# Tuning a nanobody against a Mucor PARP-type domain protein

The starting design is a nanobody (VHH) of 123 residues, modelled against a largely acidic face of a PARP-type domain-containing protein from Mucor. All structures and outcomes here are computer predictions, and real binding may differ.

Target: MGYLIEYAKSDRSTCKGPKKGCVSENHTIAKGSLRLGVETDINGTNRVTWRHWLCTTPKVLANMREAMTEPEEIHGFDTLKDEDQERIRAAWSEGELPQDEEAEGKGSQGEEEEAASSKDTESSKKDDK

Starting design: QVQLVETGGGLVQAGGSLRLSCVASGGTSSIKFIGWFRQAPGKERDFVAGINLKTDILYYQDSVKGRFTISRDNAKNTVYLQMNSLKPEDTAVYYCKARARDPYRPGGYEFVWGRGTLVTVSS

Modelled complex:
Amino acid sequence: MGYLIEYAKSDRSTCKGPKKGCVSENHTIAKGSLRLGVETDINGTNRVTWRHWLCTTPKVLANMREAMTEPEEIHGFDTLKDEDQERIRAAWSEGELPQDEEAEGKGSQGEEEEAASSKDTESSKKDDK
Amino acid sequence: QVQLVETGGGLVQAGGSLRLSCVASGGTSSIKFIGWFRQAPGKERDFVAGINLKTDILYYQDSVKGRFTISRDNAKNTVYLQMNSLKPEDTAVYYCKARARDPYRPGGYEFVWGRGTLVTVSS
């Protein structure tokens, strides 16, 4: 299982992140947008699924941190603009995307349901509810 | 502390070639990645090509694939960018950048830029 980070090379891919709250209403990844690729094995075939970086969930980020020690190990990290490298490092350190990335990712996106995201933030011994 | 010096920029006509050199000095064993970035007037500094020195994986921006080739000579601590089939759109200041381990921050990196070398491609 591998991870890639790059600016999208075409506008043909669709975001596999959560449909609610996606930065694109039609879930397409515009050419030049920062996208995260996840290599998966489906029926013995390796394939890459893409999502907007801004659509990366805390669960996906936790899986990345289990697979890699440092964000610089993501294939393609060193090819990114400095600002995007810093954003990825910040998200890695916090375990979630910072609020500033939400603002840069188009700010308010109408109504959304947060229930799915909160369900995925549980680890053992979380009883603040 | 790592230092980088670029050479090889200049004026060339469209379709021509140039070879840029990035000479690294000072603590070069700590370098994990060396790459080339460029900045055209009024634009952000954008990635061109690079090499991960741990894995030997090469990276190219799509607009330069097939035209530019990155290579290295470890004996000279030098990374080269061979630029062929140059276009006016390639006009920019070209910067060499390195990511190196920071000896004073465990798990940390320092980023070092060269001074840049101007490439002008006339039509």

Numbering is sequential along each chain, and substitutions always belong to the binder. In its CDR3, K97, R99 and R101 form salt bridges with target D82, D78 and E70 respectively, while Y109 lies against target E70 and E72. Binder F33 (CDR1), F47 (framework) and Y59 (CDR2) cover target G76, D78 and T79. Framework E44 and D62 pair with target K81 and K9.

## 1. F111Y

How does F111Y fare against the starting design? It is predicted to fare better and becomes the running best. In CDR3, F111 only grazes target Q85 and R89. Tyrosine keeps the ring and adds a hydroxyl that hydrogen-bonds to R89, a plausible source of the gain.

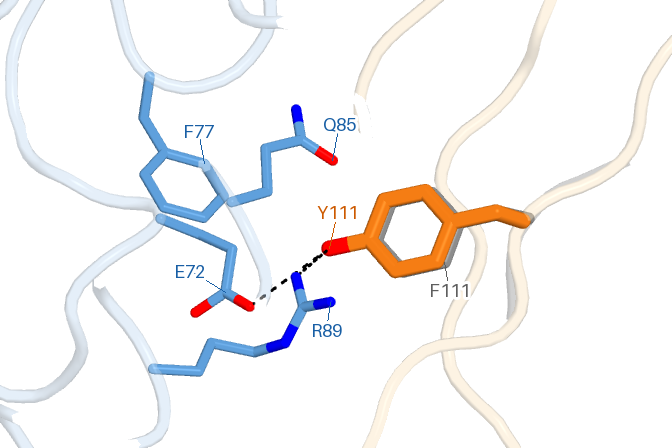
F111Y near target Q85 and R89, with the old side chain gray, the new one orange and target residues blue. Each close-up shows one of several predicted models, with close polar atoms joined by dashes; only those that persist from model to model count as bonds in the text.

## 2. Y109H

Does Y109H raise predicted binding? It doesn't; binding is about flat, so Y109 stays. Both rings hydrogen-bond to target E70 and rest against E70 and E72, so histidine seems to do the same job here.

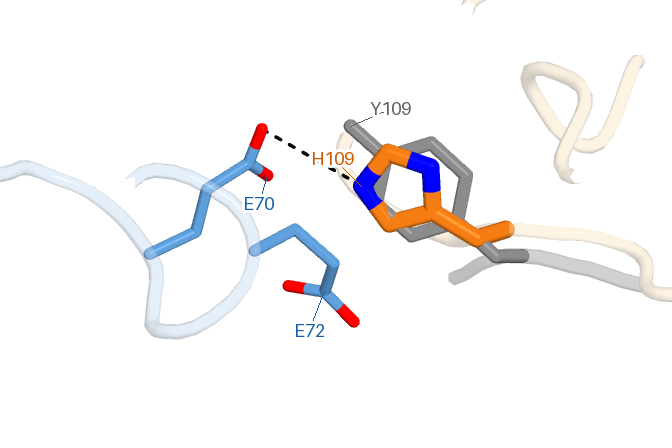
Y109H beside target E70 and E72.

## 3. A100V and Y111N

What is the expected outcome of A100V with Y111N? Probably diminished binding. Neither residue at CDR3 position 100 holds a steady target contact. N111 trades tyrosine's hydrogen bond to target R89 for one to D82. Losing the ring's reach may hurt, though valine could also disturb the loop.

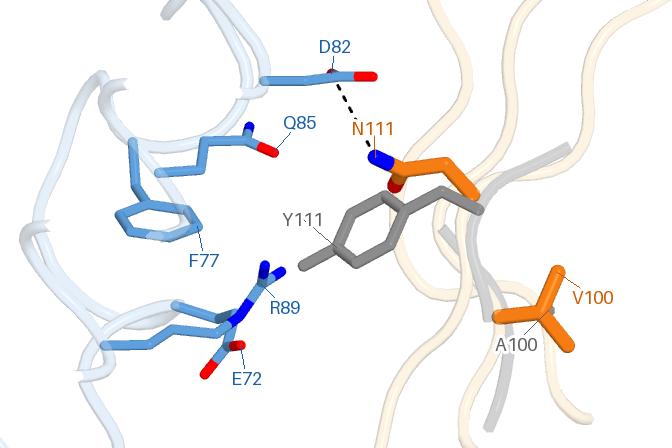
Y111N and A100V, with target D82, Q85 and R89.

## 4. I57T and Y109H

What are I57T and Y109H likely to do to binding? Likely diminish it greatly. The binder sits differently: CDR2 position 57 loses its faint contact with target H75, and H109 leaves target E70 to hydrogen-bond with the backbone of E72 and E73. Since Y109H alone is neutral, suspicion falls on I57T or the combination.

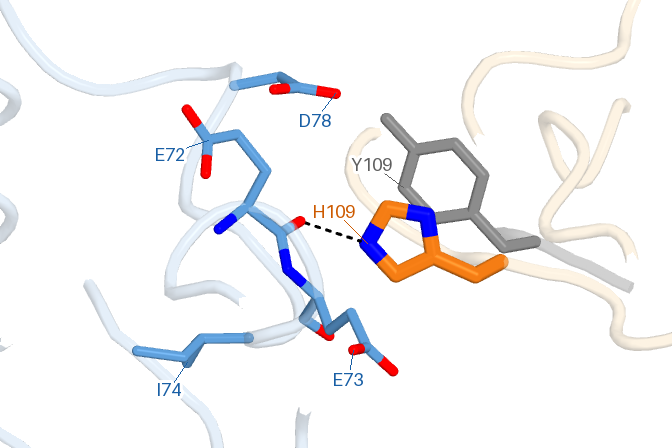
Y109H near target E72 and E73, with the old binder laid onto the new pose.

## 5. K97Y and R99F

How does the K97Y and R99F variant compare with the running best? It is predicted to fare far worse, with no reliable placement on the target. Uncharged rings cannot replace the salt bridges to target D82 and D78, which probably anchor CDR3.

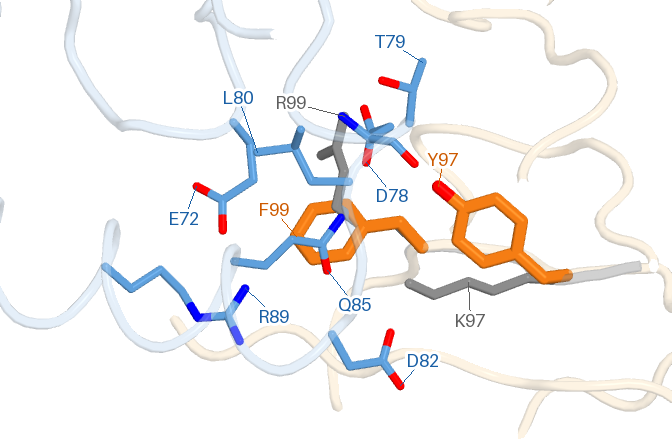
K97Y and R99F near target D78 and D82, overlaid on the earlier pose.

## 6. Y59W and Y111F

Do Y59W and Y111F raise predicted binding? They don't; they lower it sharply, leaving the pose uncertain. Binder Y59 lies against target H75, G76 and T79, where tryptophan may be too bulky. F111 also removes the hydroxyl that bonds to target R89, so the blame cannot be divided.

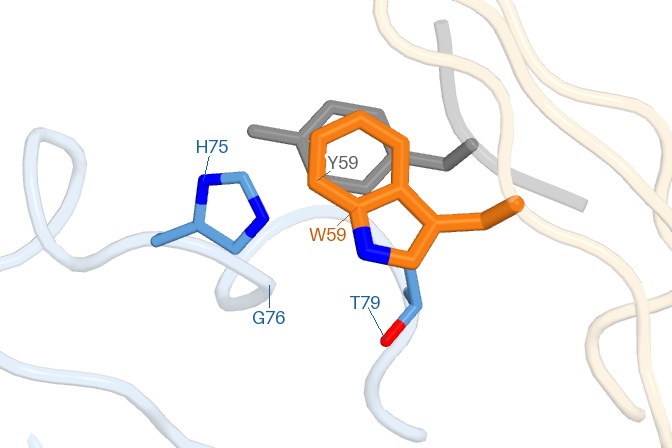
Y59W beside target H75, G76 and T79.

## 7. I57T and K97V

What outcome is expected from I57T with K97V? Probably much weaker binding, as no dependable pose emerges. Short, neutral valine cannot form K97's salt bridge to target D82. That may explain the loss, but replacing I57, which brushes target H75, could contribute.

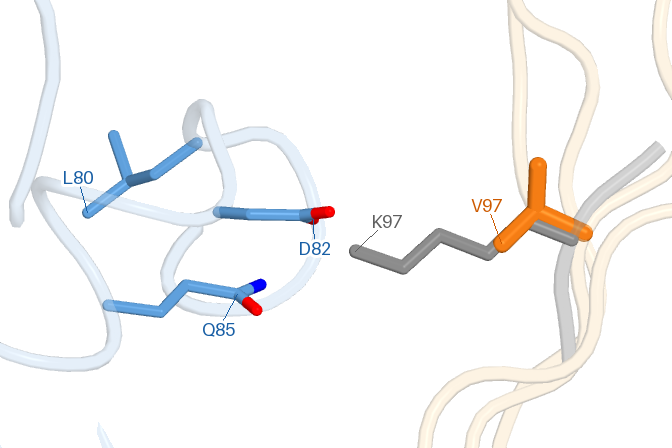
K97V near target D82 and Q85, overlaid on the earlier pose.

## 8. F33Y

What is F33Y likely to do to binding? Likely weaken it severely; the binder finds no convincing position. F33 presses against target D78, and the only addition is a hydroxyl. Perhaps there is no room for it, or it is buried without a partner.

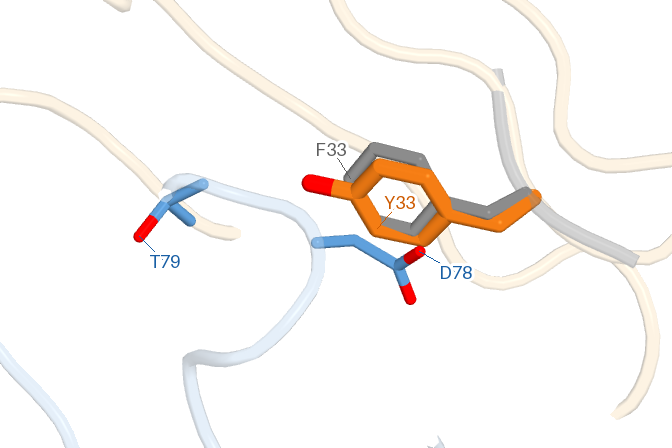
F33Y near target D78 and T79, overlaid on the earlier pose.

## 9. Y59S and Y111F

How does Y59S with Y111F fare against the running best? Far worse, by prediction. Serine only skims target H75 and T79, where tyrosine covers these and G76. F111 touches target R89 but cannot hydrogen-bond to it. Both losses may count.

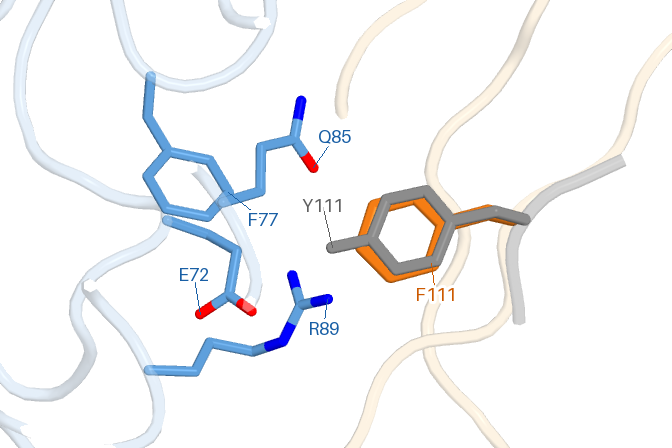
Y111F near target Q85 and R89.

## 10. F33Y and Y111N

Does F33Y with Y111N raise predicted binding? It doesn't; binding falls steeply, with no trustworthy pose. The substitutions alter the ring against target D78 and remove the tyrosine bonded to target R89. F33Y causes a similar collapse alone, so this says little about asparagine.

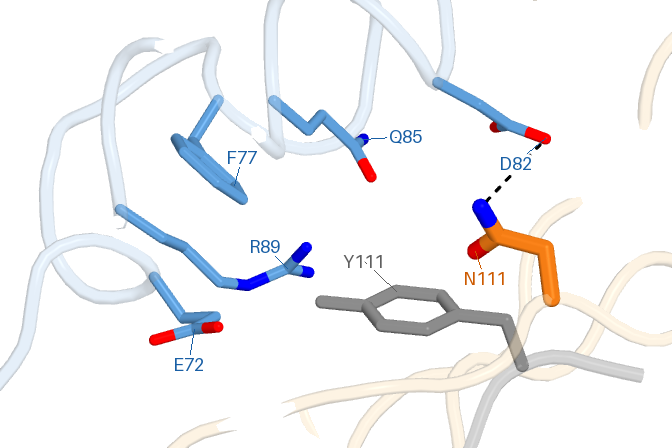
Y111N near target D82, Q85 and R89.

## 11. Y109H and Y111R

What is the expected outcome of Y109H with Y111R? Probably improved binding, and both substitutions enter the running best. H109 keeps the hydrogen bond to target E70 and rests against E72. R111 gives up the hydrogen bond to target R89 and puts a like charge near it, so the contacts don't explain the gain. Extra positive charge might suit this acidic face overall.

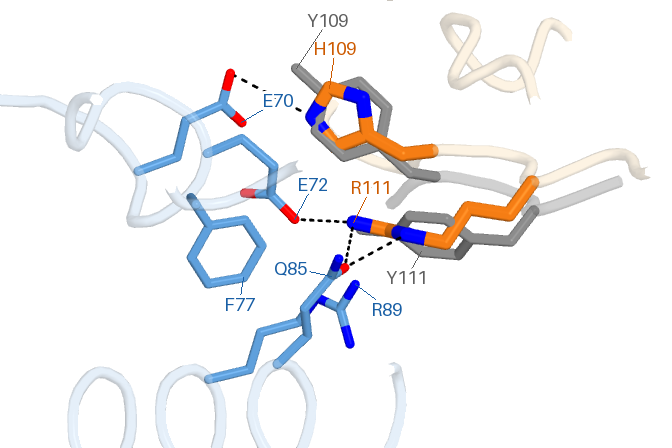
Y109H and Y111R, with target E70, E72 and R89.

## 12. I57T and R101N

What are I57T and R101N likely to do to binding? Likely diminish it greatly. T57 still grazes target H75, and binder Y59 gains packing and a hydrogen bond there. However, N101 loses the salt bridge to target E70 and finds no lasting replacement. The lost charge is a plausible cause, though I57T may share responsibility.

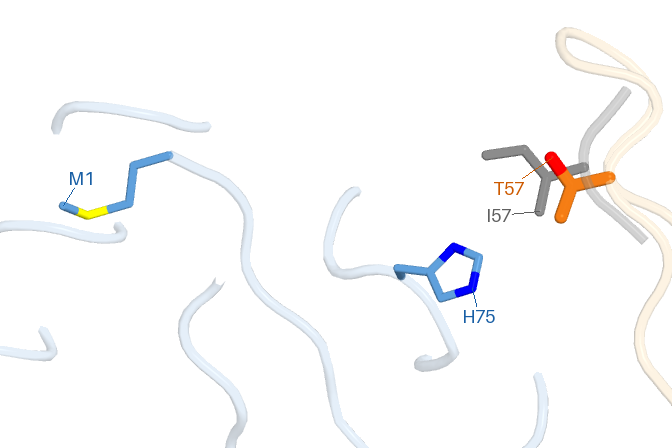
I57T near target M1 and H75.

## 13. H109R and R111Q

How does H109R with R111Q compare with the running best? It is predicted to fare worse. R109 forms salt bridges with target E70 and E72, while Q111 removes the like charge near target R89 and hydrogen-bonds to Q85. These contacts look favorable and don't account for the decline.

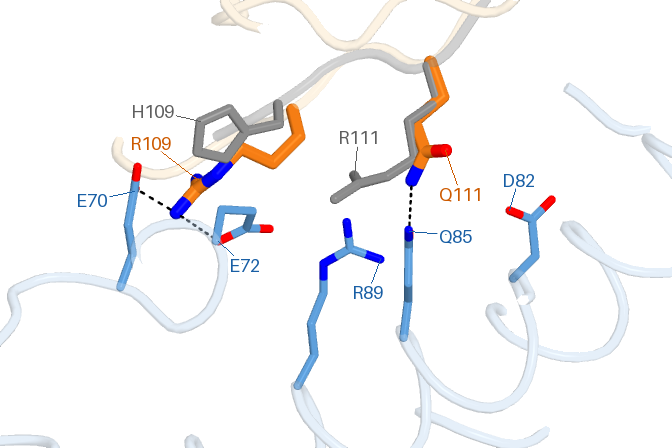
H109R and R111Q near target E70, E72 and Q85, with the old binder laid onto the new pose.

## 14. K97L and R99V

Do K97L and R99V raise predicted binding? They don't; they lower it drastically, and the pose is unresolved. The salt bridges to target D82 and D78 are again removed. Aliphatic side chains seem no better suited to these acids than aromatic ones.

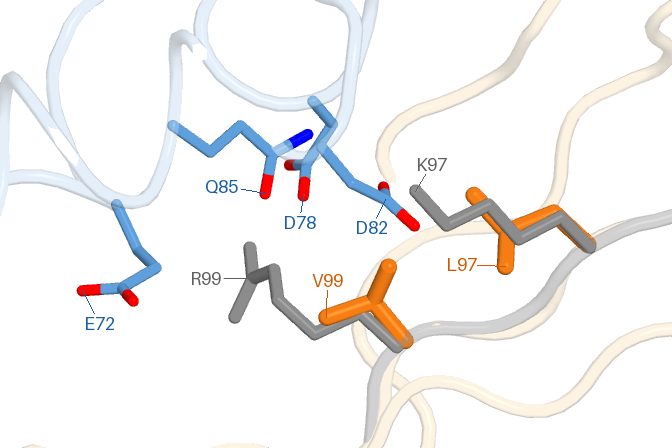
K97L and R99V near target D78 and D82, overlaid on the earlier pose.

## 15. H109Y

What outcome is expected from H109Y? Probably diminished binding. Tyrosine keeps the hydrogen bond to target E70 and lies against E70 and E72, but the pose shifts and binder R111 picks up target E86. The two rings perform alike alongside Y111, so the preference for histidine appears to depend on having R111.

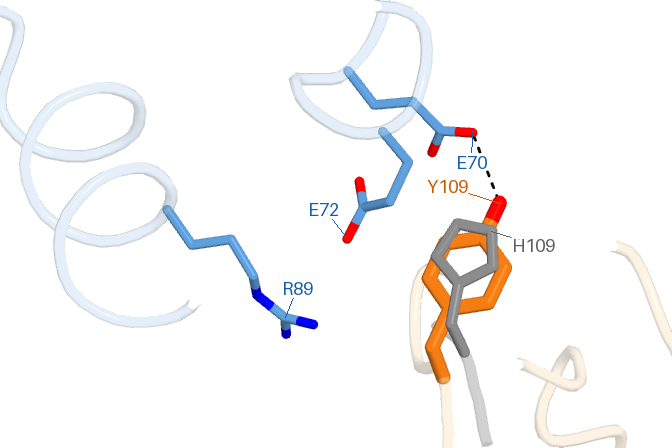
H109Y with target E70, E72 and R89.

## 16. R99Y and G107Y

What are R99Y and G107Y likely to do to binding? Likely reduce it heavily, with no credible pose. Tyrosine cannot supply R99's salt bridge to target D78. G107 only brushes target E70, but replacing a flexible glycine with a large ring could also reshape CDR3.

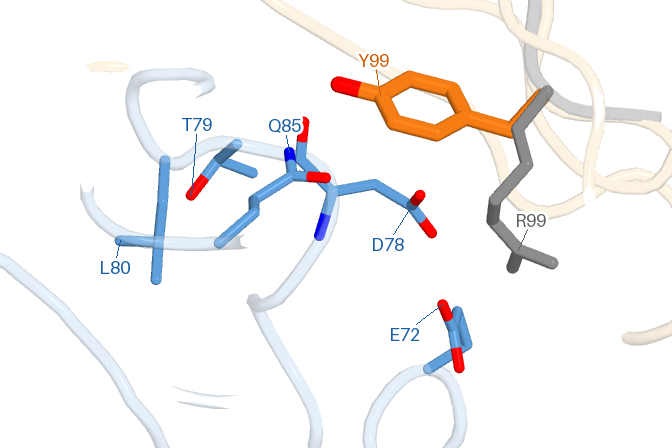
R99Y near target E72 and D78, overlaid on the earlier pose.

## The resulting design

The overall best is variant 11, carrying Y109H and F111R relative to the start. It is predicted to bind far better than the starting design, with moderate confidence in the interface.

Final sequence: QVQLVETGGGLVQAGGSLRLSCVASGGTSSIKFIGWFRQAPGKERDFVAGINLKTDILYYQDSVKGRFTISRDNAKNTVYLQMNSLKPEDTAVYYCKARARDPYRPGGHERVWGRGTLVTVSS

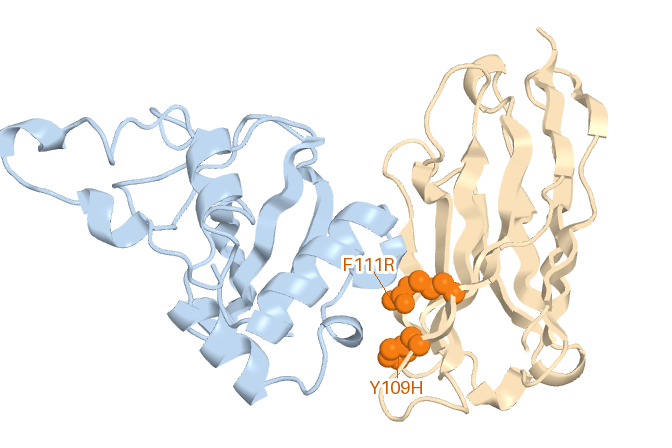
The final complex, with the target pale blue, the binder pale orange and the changed side chains as orange spheres.

## What this target wants

The predictions favor long, positive side chains at binder positions 97, 99 and 101, facing target D82, D78 and E70. Every variant that neutralizes one fares far worse, although none does so in isolation.

They also favor keeping F33 against target D78 and Y59 against target G76 and T79. Binder F47 on target T79 and D62 on target K9 persist but are untested. At binder positions 109 and 111, histidine with arginine is the best pairing tried, despite the nearby target R89.

The models argue against a hydroxyl on F33 and, less directly, against resizing Y59 or introducing I57T, which appears only in poorly faring pairs. Judge substitutions in context, because extra salt bridges do not guarantee better predicted binding.